User: The target is a Pseudomonas lipoprotein, or possibly one domain of it: MLKAIGAAWLIATAVAVSGCAGDINKAPVTKQMRVSGDLEDVYYKLTAGAPSDSDCIKWIVRSAIYPKKGEFKIEYGPQSLSGPQIFSSIVGSRNGESVDLTMRDSTWIKNSPYIKAVSNYLESGVCR

The starting design is a 64-residue minibinder: QELEVYRYLKAGLSKEEVIERGREIVKERNSPRKQERLEEYLEAFGEDATKEHIVIFINYFIFN

Predicted starting complex, target first:
């Protein structure tokens, strides 16, 4: 006789809350790259210096640089009536005369067009 | 108007219906090249994507 009352739901609830949080900082790393250059120059290249009206800049919803930490963050996704949704991010960290880029995708994204476009831009100069 | 398109997309009963409504609007309002771009972006959604993720994306895509 099977009477499973109450206790089982705690596990399911915890998993659902975890999946719904959408915190890009806790999402899996999907790509890493190293780019030669100063932190501020790489940040500029990926933001204001990127081709206007391109997939490299069109979808940026938030960006910030933190020189004292040697770090920047760029977040990509659509805007909505309740604010931006963050589908992907790039965090740059100063490493000597290079910047280490750590790229993350939300769990509902399997082939990020944002990360693809930026990666191609850094490797070949084409935002696609 | 962007709000009217949002409501139409959200009224789709399933992810598949929302996607099809999005295709209709892009075909009517946007260039053939942007229609191709839509398909590339739609392929990015995994199984865990919700209807709301897709609605918000398509609505924004149509107007940007």

How does it sit?

Model: All structures and binding outcomes here come from computation, not experiment. The binder uses its third and fourth helices and the loop between them. Its Tyr41, Phe57, Tyr60 and Phe61 gather around target Trp59, while its Arg37 forms a salt bridge with target Asp55. Binder Ala44 and Gly46 make backbone hydrogen bonds to the backbone of target Lys110 and Trp108, respectively.

User: What does Phe45→Tyr/Ala49→Tyr/His53→Gly do to this parent sequence?

Model: It is predicted to bind far worse. In the parent, Phe45 rests on target Phe87 and Ile109, His53 lies against target Trp108, and Ala49 grazes that tryptophan. The variant has no reliable pose, so its new contacts are unknown.

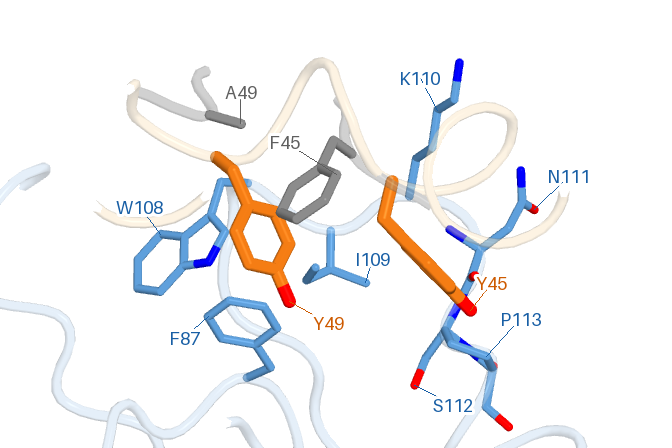
Phe45→Tyr/Ala49→Tyr overlaid on the earlier pose near target Phe87, Trp108 and Ile109, with old side chains gray, new ones orange and target residues blue. Only one of the repeated predictions is pictured each time, with dashes for its possible hydrogen bonds; the description keeps to bonds found in a majority of the models.

User: And His53→Trp alone?

Model: It underperforms badly in silico, with no dependable placement. The larger, rigid ring may not fit where histidine meets target Trp108.

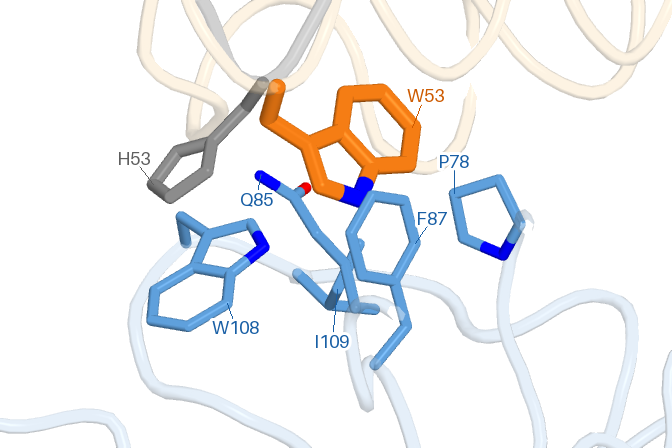
His53→Trp overlaid on the earlier pose near target Gln85, Phe87 and Trp108.

User: What about Ala44→Gly/Phe45→Leu/Asp48→Thr?

Model: Predicted binding is worse. The parent's Ala44 touches target Pro113 and its Asp48 touches target Trp108. The variant's pose is uncertain, but losing alanine's methyl and phenylalanine's ring could leave gaps.

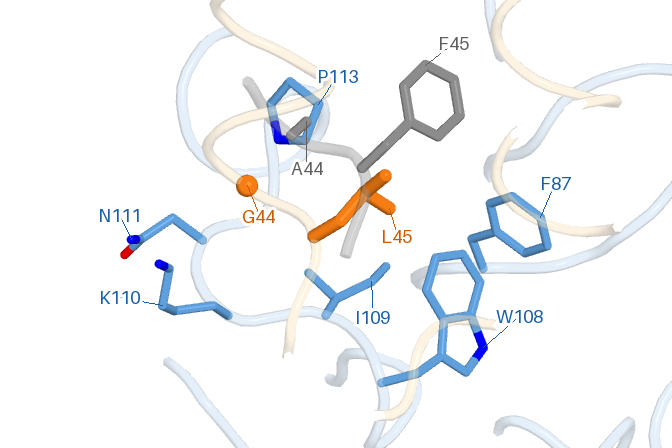
Ala44→Gly/Phe45→Leu near target Phe87, Ile109 and Pro113.

User: How does Ala44→Tyr/Phe45→Asn/Phe57→Gln fare?

Model: It is predicted to bind much worse and finds no convincing pose. Polar amides replace two rings that contact target Phe87, probably a poor trade on a hydrophobic surface, though the bulk added at binder position 44 may also matter.

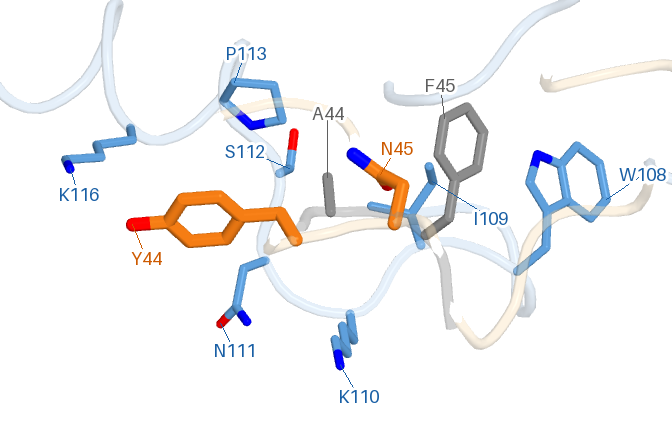
Phe45→Asn/Ala44→Tyr overlaid on the earlier pose near target Ile109, Lys110 and Pro113.

User: And Phe45→Val by itself?

Model: This underperforms in silico, leaving the pose in doubt. Valine is hydrophobic too, but probably too short to replace the ring against target Phe87 and Ile109.

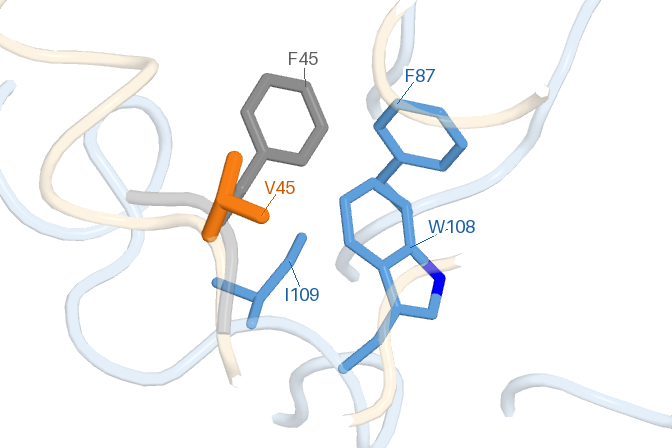
Phe45→Val near target Phe87, Trp108 and Ile109.

User: What happens with His53→Arg?

Model: It is predicted to bind better and becomes the parent sequence. Arginine keeps histidine's contact with target Trp108, and binder Tyr60 gains a hydrogen bond to the backbone of target Lys58. A flexible side chain with a flat, positive tip may suit the face of Trp108 better than either ring tried here.

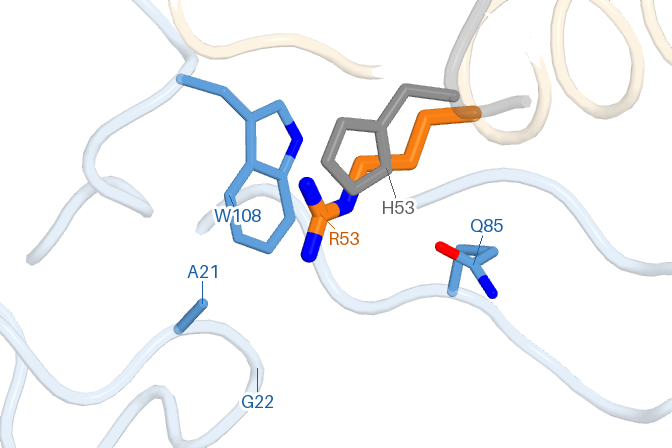
His53→Arg near target Gln85 and Trp108.

User: How about Ala44→Pro/Phe45→Val/Gly46→Ala?

Model: It falls far short of the new parent in silico, with no trustworthy pose. Proline and alanine could distort the backbone that bonds to target Lys110 and Trp108, and valine at binder position 45 was already unfavorable alone.

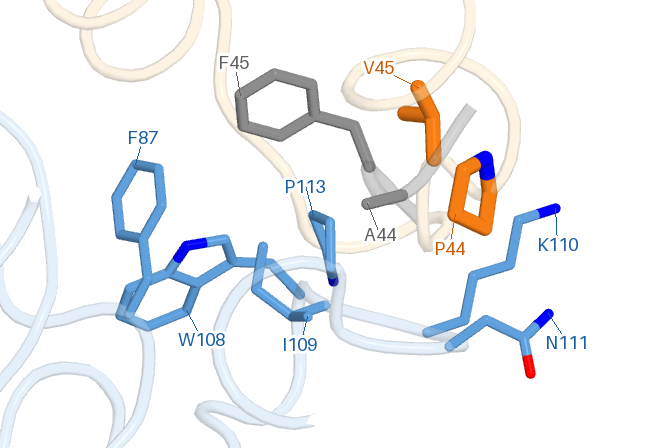
Ala44→Pro/Phe45→Val overlaid on the earlier pose near target Trp108, Ile109 and Lys110.

User: And Glu43→Val/Ala44→Phe/Tyr60→Trp?

Model: Binding is predicted to be much worse, and the placement is unresolved. The parent's Glu43 only brushes target Lys110, so likelier causes are crowding near target Pro113 or losing the tyrosine hydroxyl near target Lys58.

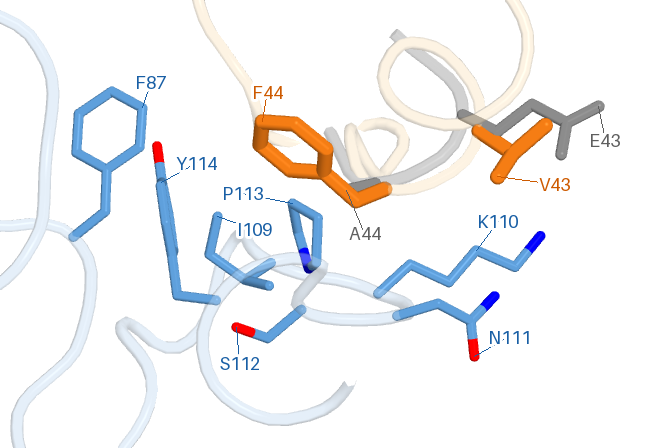
Ala44→Phe/Glu43→Val near target Lys110, Asn111 and Pro113.

User: What does Ala44→Val/Arg53→Asn/Tyr60→Gln give?

Model: It underperforms by a wide margin in silico and has no reliable pose. Asparagine may cover less of target Trp108, while glutamine lacks the ring that Tyr60 sets against target Trp59, Pro78 and Gln79. The mutations' effects cannot be separated.

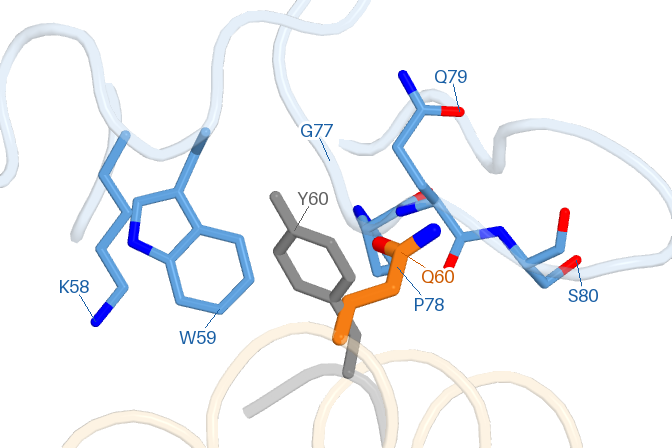
Tyr60→Gln overlaid on the earlier pose near target Lys58, Trp59 and Pro78.

User: What about Arg37→Gln/Ala44→Ser/Tyr60→His?

Model: It is predicted to bind worse. Gln37 makes a hydrogen bond to target Asp55 in place of the salt bridge. His60 keeps tyrosine's packing but loses the bond to target Lys58, while Ser44 preserves alanine's contacts. Binder Arg33 also comes near the like-charged target Arg128. These polar changes plausibly account for the decline.

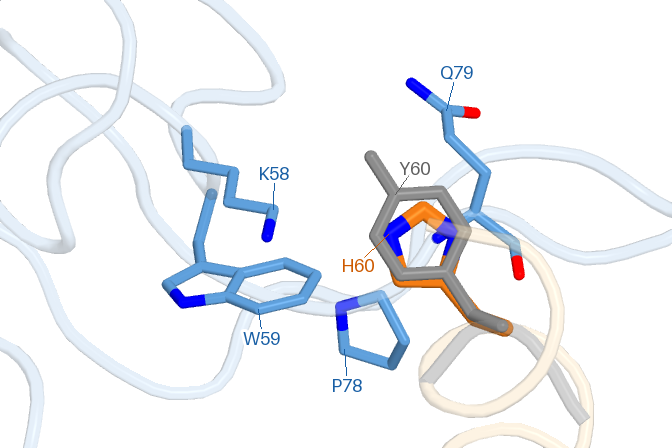
Tyr60→His near target Lys58, Trp59, Pro78 and Gln79.

User: And Arg37→Asp/Tyr41→Phe/Glu43→Asp?

Model: This trial does far worse in silico, without a credible pose. In the parent's arrangement, Asp37 would face target Asp55 and probably repel it. Phe41 also lacks the hydroxyl with which tyrosine bonds to target Asp55 and Trp59.

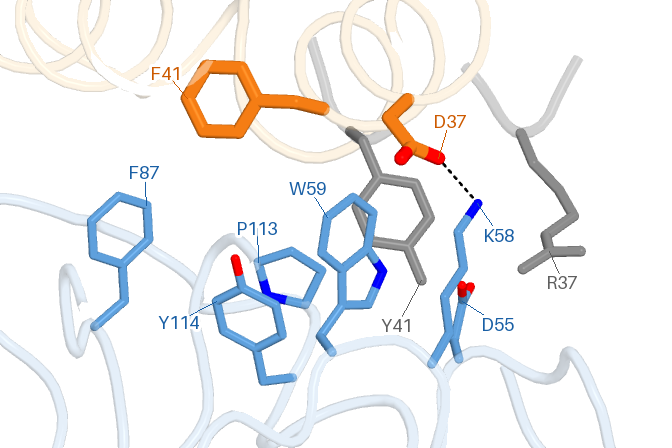
Tyr41→Phe/Arg37→Asp near target Asp55, Trp59 and Pro113.

User: How does Ala49→Glu/Phe57→Met/Tyr60→Arg compare?

Model: It is predicted to bind far worse, and its position is uncertain. Two rings that contact target Trp59 disappear, and a charge replaces the alanine against target Trp108. Any of these could be costly.

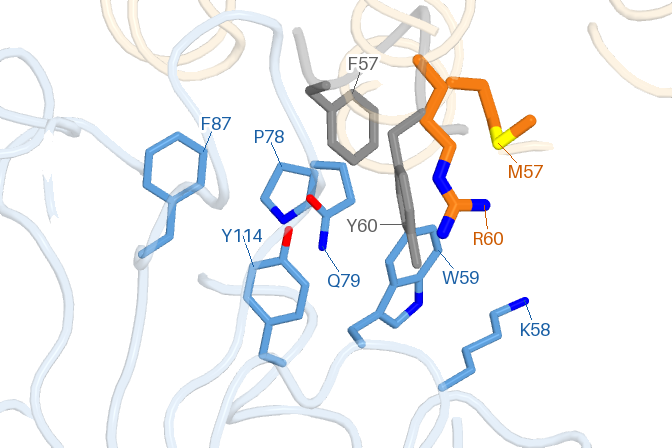
Tyr60→Arg/Phe57→Met near target Lys58, Trp59 and Phe87.

User: What of Phe45→Trp/Phe57→Leu/Phe61→Trp?

Model: It underperforms heavily in silico, with no dependable pose. The parent's phenylalanines together cover target Trp59, Phe87, Trp108 and Ile109. Every replacement is hydrophobic, which suggests that shape matters as well.

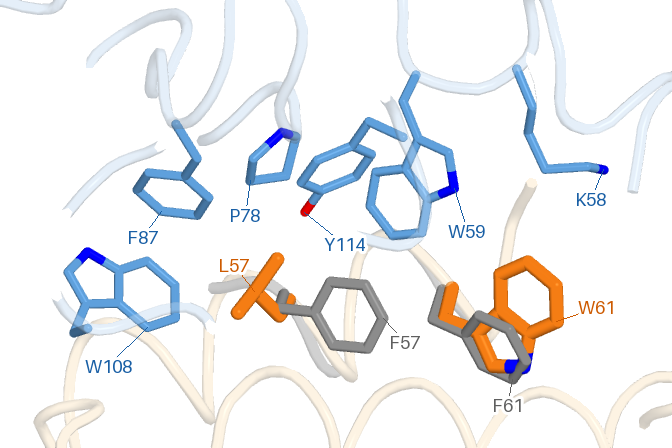
Phe57→Leu/Phe61→Trp near target Trp59, Pro78 and Phe87.

User: And Ala11→Ser/Glu28→Gln/Ile58→Leu?

Model: It outperforms the parent in silico, and all three mutations carry forward. None of these binder positions touches the target consistently, before or after, and binder Asp48 loses its packing on target Trp108. The contacts do not explain the gain.

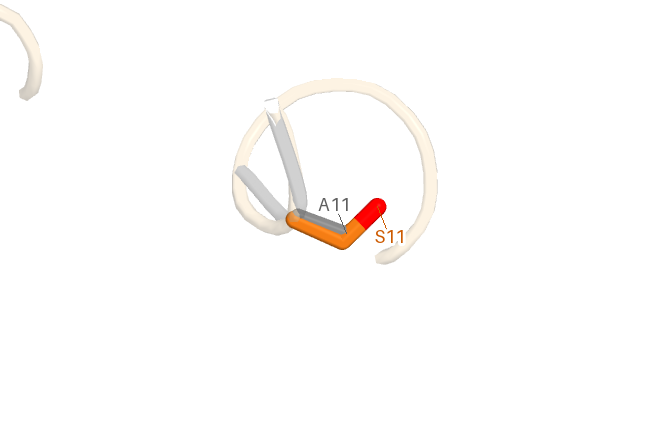
Ala11→Ser with the old binder overlaid on the new pose and no target residue near enough to draw.

User: What does Leu13→Lys do?

Model: Predicted binding is about the same, so the parent stays. Neither side chain makes lasting contact with the target, though binder Phe45 loses touch with target Ile109.

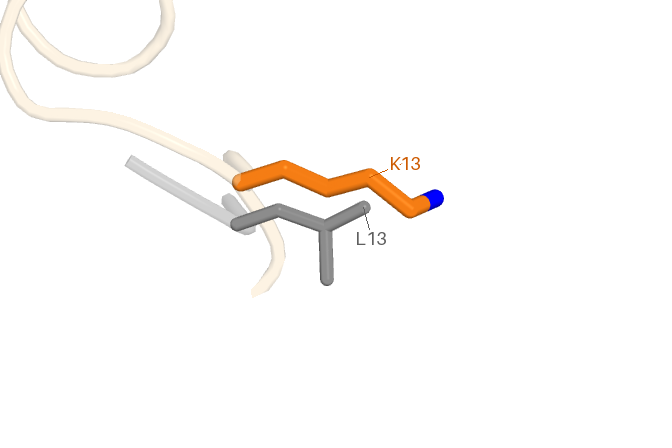
Leu13→Lys, with no target residue close enough to show.

User: How about Ala44→Glu/Ala49→Val/Phe57→Met?

Model: It is predicted to bind much worse, with no convincing placement. Glutamate may be too large beside target Pro113, and methionine gives up a ring against target Trp59 and Phe87. Valine's own effect near target Trp108 is unknown.

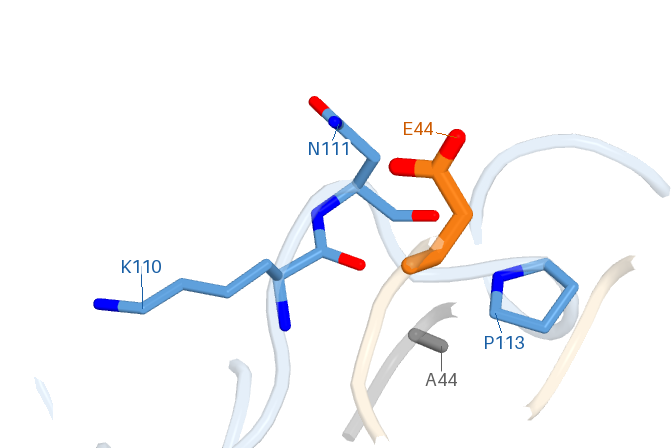
Ala44→Glu overlaid on the earlier pose near target Lys110, Asn111 and Pro113.

User: And Ser31→Asp/Ala44→Ser/Ala49→Ile?

Model: This outperforms the parent in silico and replaces it. Binder position 31 still has no steady target contact. Ser44 retains the backbone bond to target Lys110 and the contact with target Pro113, while Ile49 offers target Trp108 more hydrophobic surface than alanine. Binder Asp48 returns to Trp108 and hydrogen-bonds to target Thr107, and binder Arg53 bonds to target Gln85. Meanwhile, binder Tyr41 loses its bond to target Asp55, and binder Phe45 leaves target Phe87. A closer fit around Trp108 may explain the gain, but no single mutation can be credited.

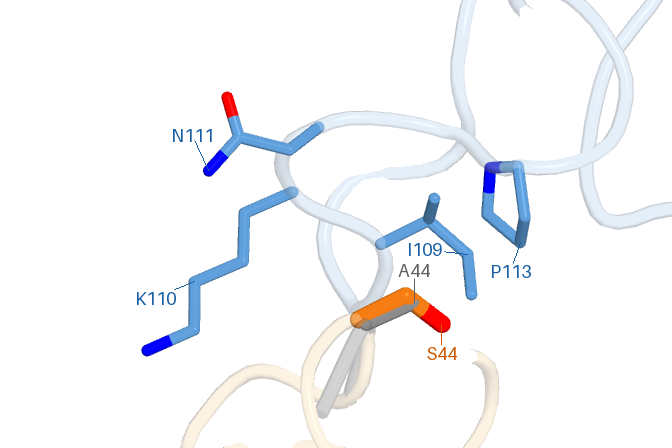
Ala44→Ser near target Ile109, Lys110 and Pro113.

User: Which design is best overall?

Model: That last one, which is predicted to bind far better than the start, with a confidently modelled interface. It carries Ala11→Ser/Glu28→Gln/Ser31→Asp/Ala44→Ser/Ala49→Ile/His53→Arg/Ile58→Leu.

Its sequence is: QELEVYRYLKSGLSKEEVIERGREIVKQRNDPRKQERLEEYLESFGEDITKERIVIFLNYFIFN

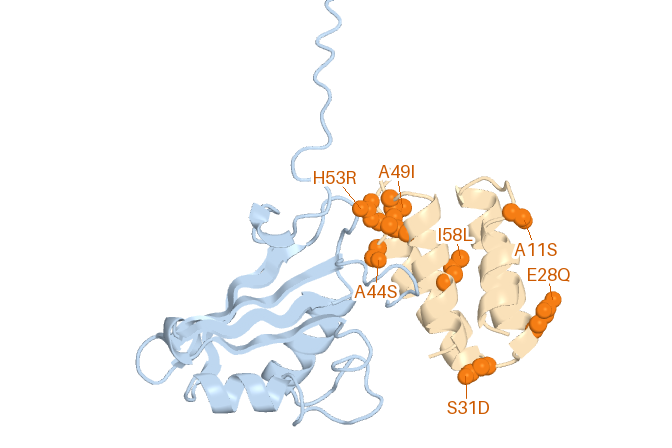
The whole final complex, with the target pale blue, the binder pale orange and side chains that differ from the start as orange spheres.

User: What does this target want from a binder?

Model: The predictions favor covering two target tryptophans. Around Trp59, they favor aromatic rings at binder positions 41, 57, 60 and 61, with tyrosines at 41 and 60 supplying hydrogen bonds. Around Trp108, they favor binder Arg53, with Asp48 and Ile49 alongside in the best design.

The backbone bonds to the target appear to suit glycine at binder position 46 and a small residue, alanine or serine, at 44. Binder Ile56 rests on target Pro78, Ser80 and Gln85, while binder Arg37 and Glu40 pair with target Asp55 and Arg128, respectively.

The predictions argue against binder Trp53 and Val45, each tested alone, even though Phe45 is no longer a main contact in the best design. Bulk or proline at 44, a negative charge at 37 and replacing the rings around target Trp59 also look unfavorable, although that evidence comes only from combined mutations.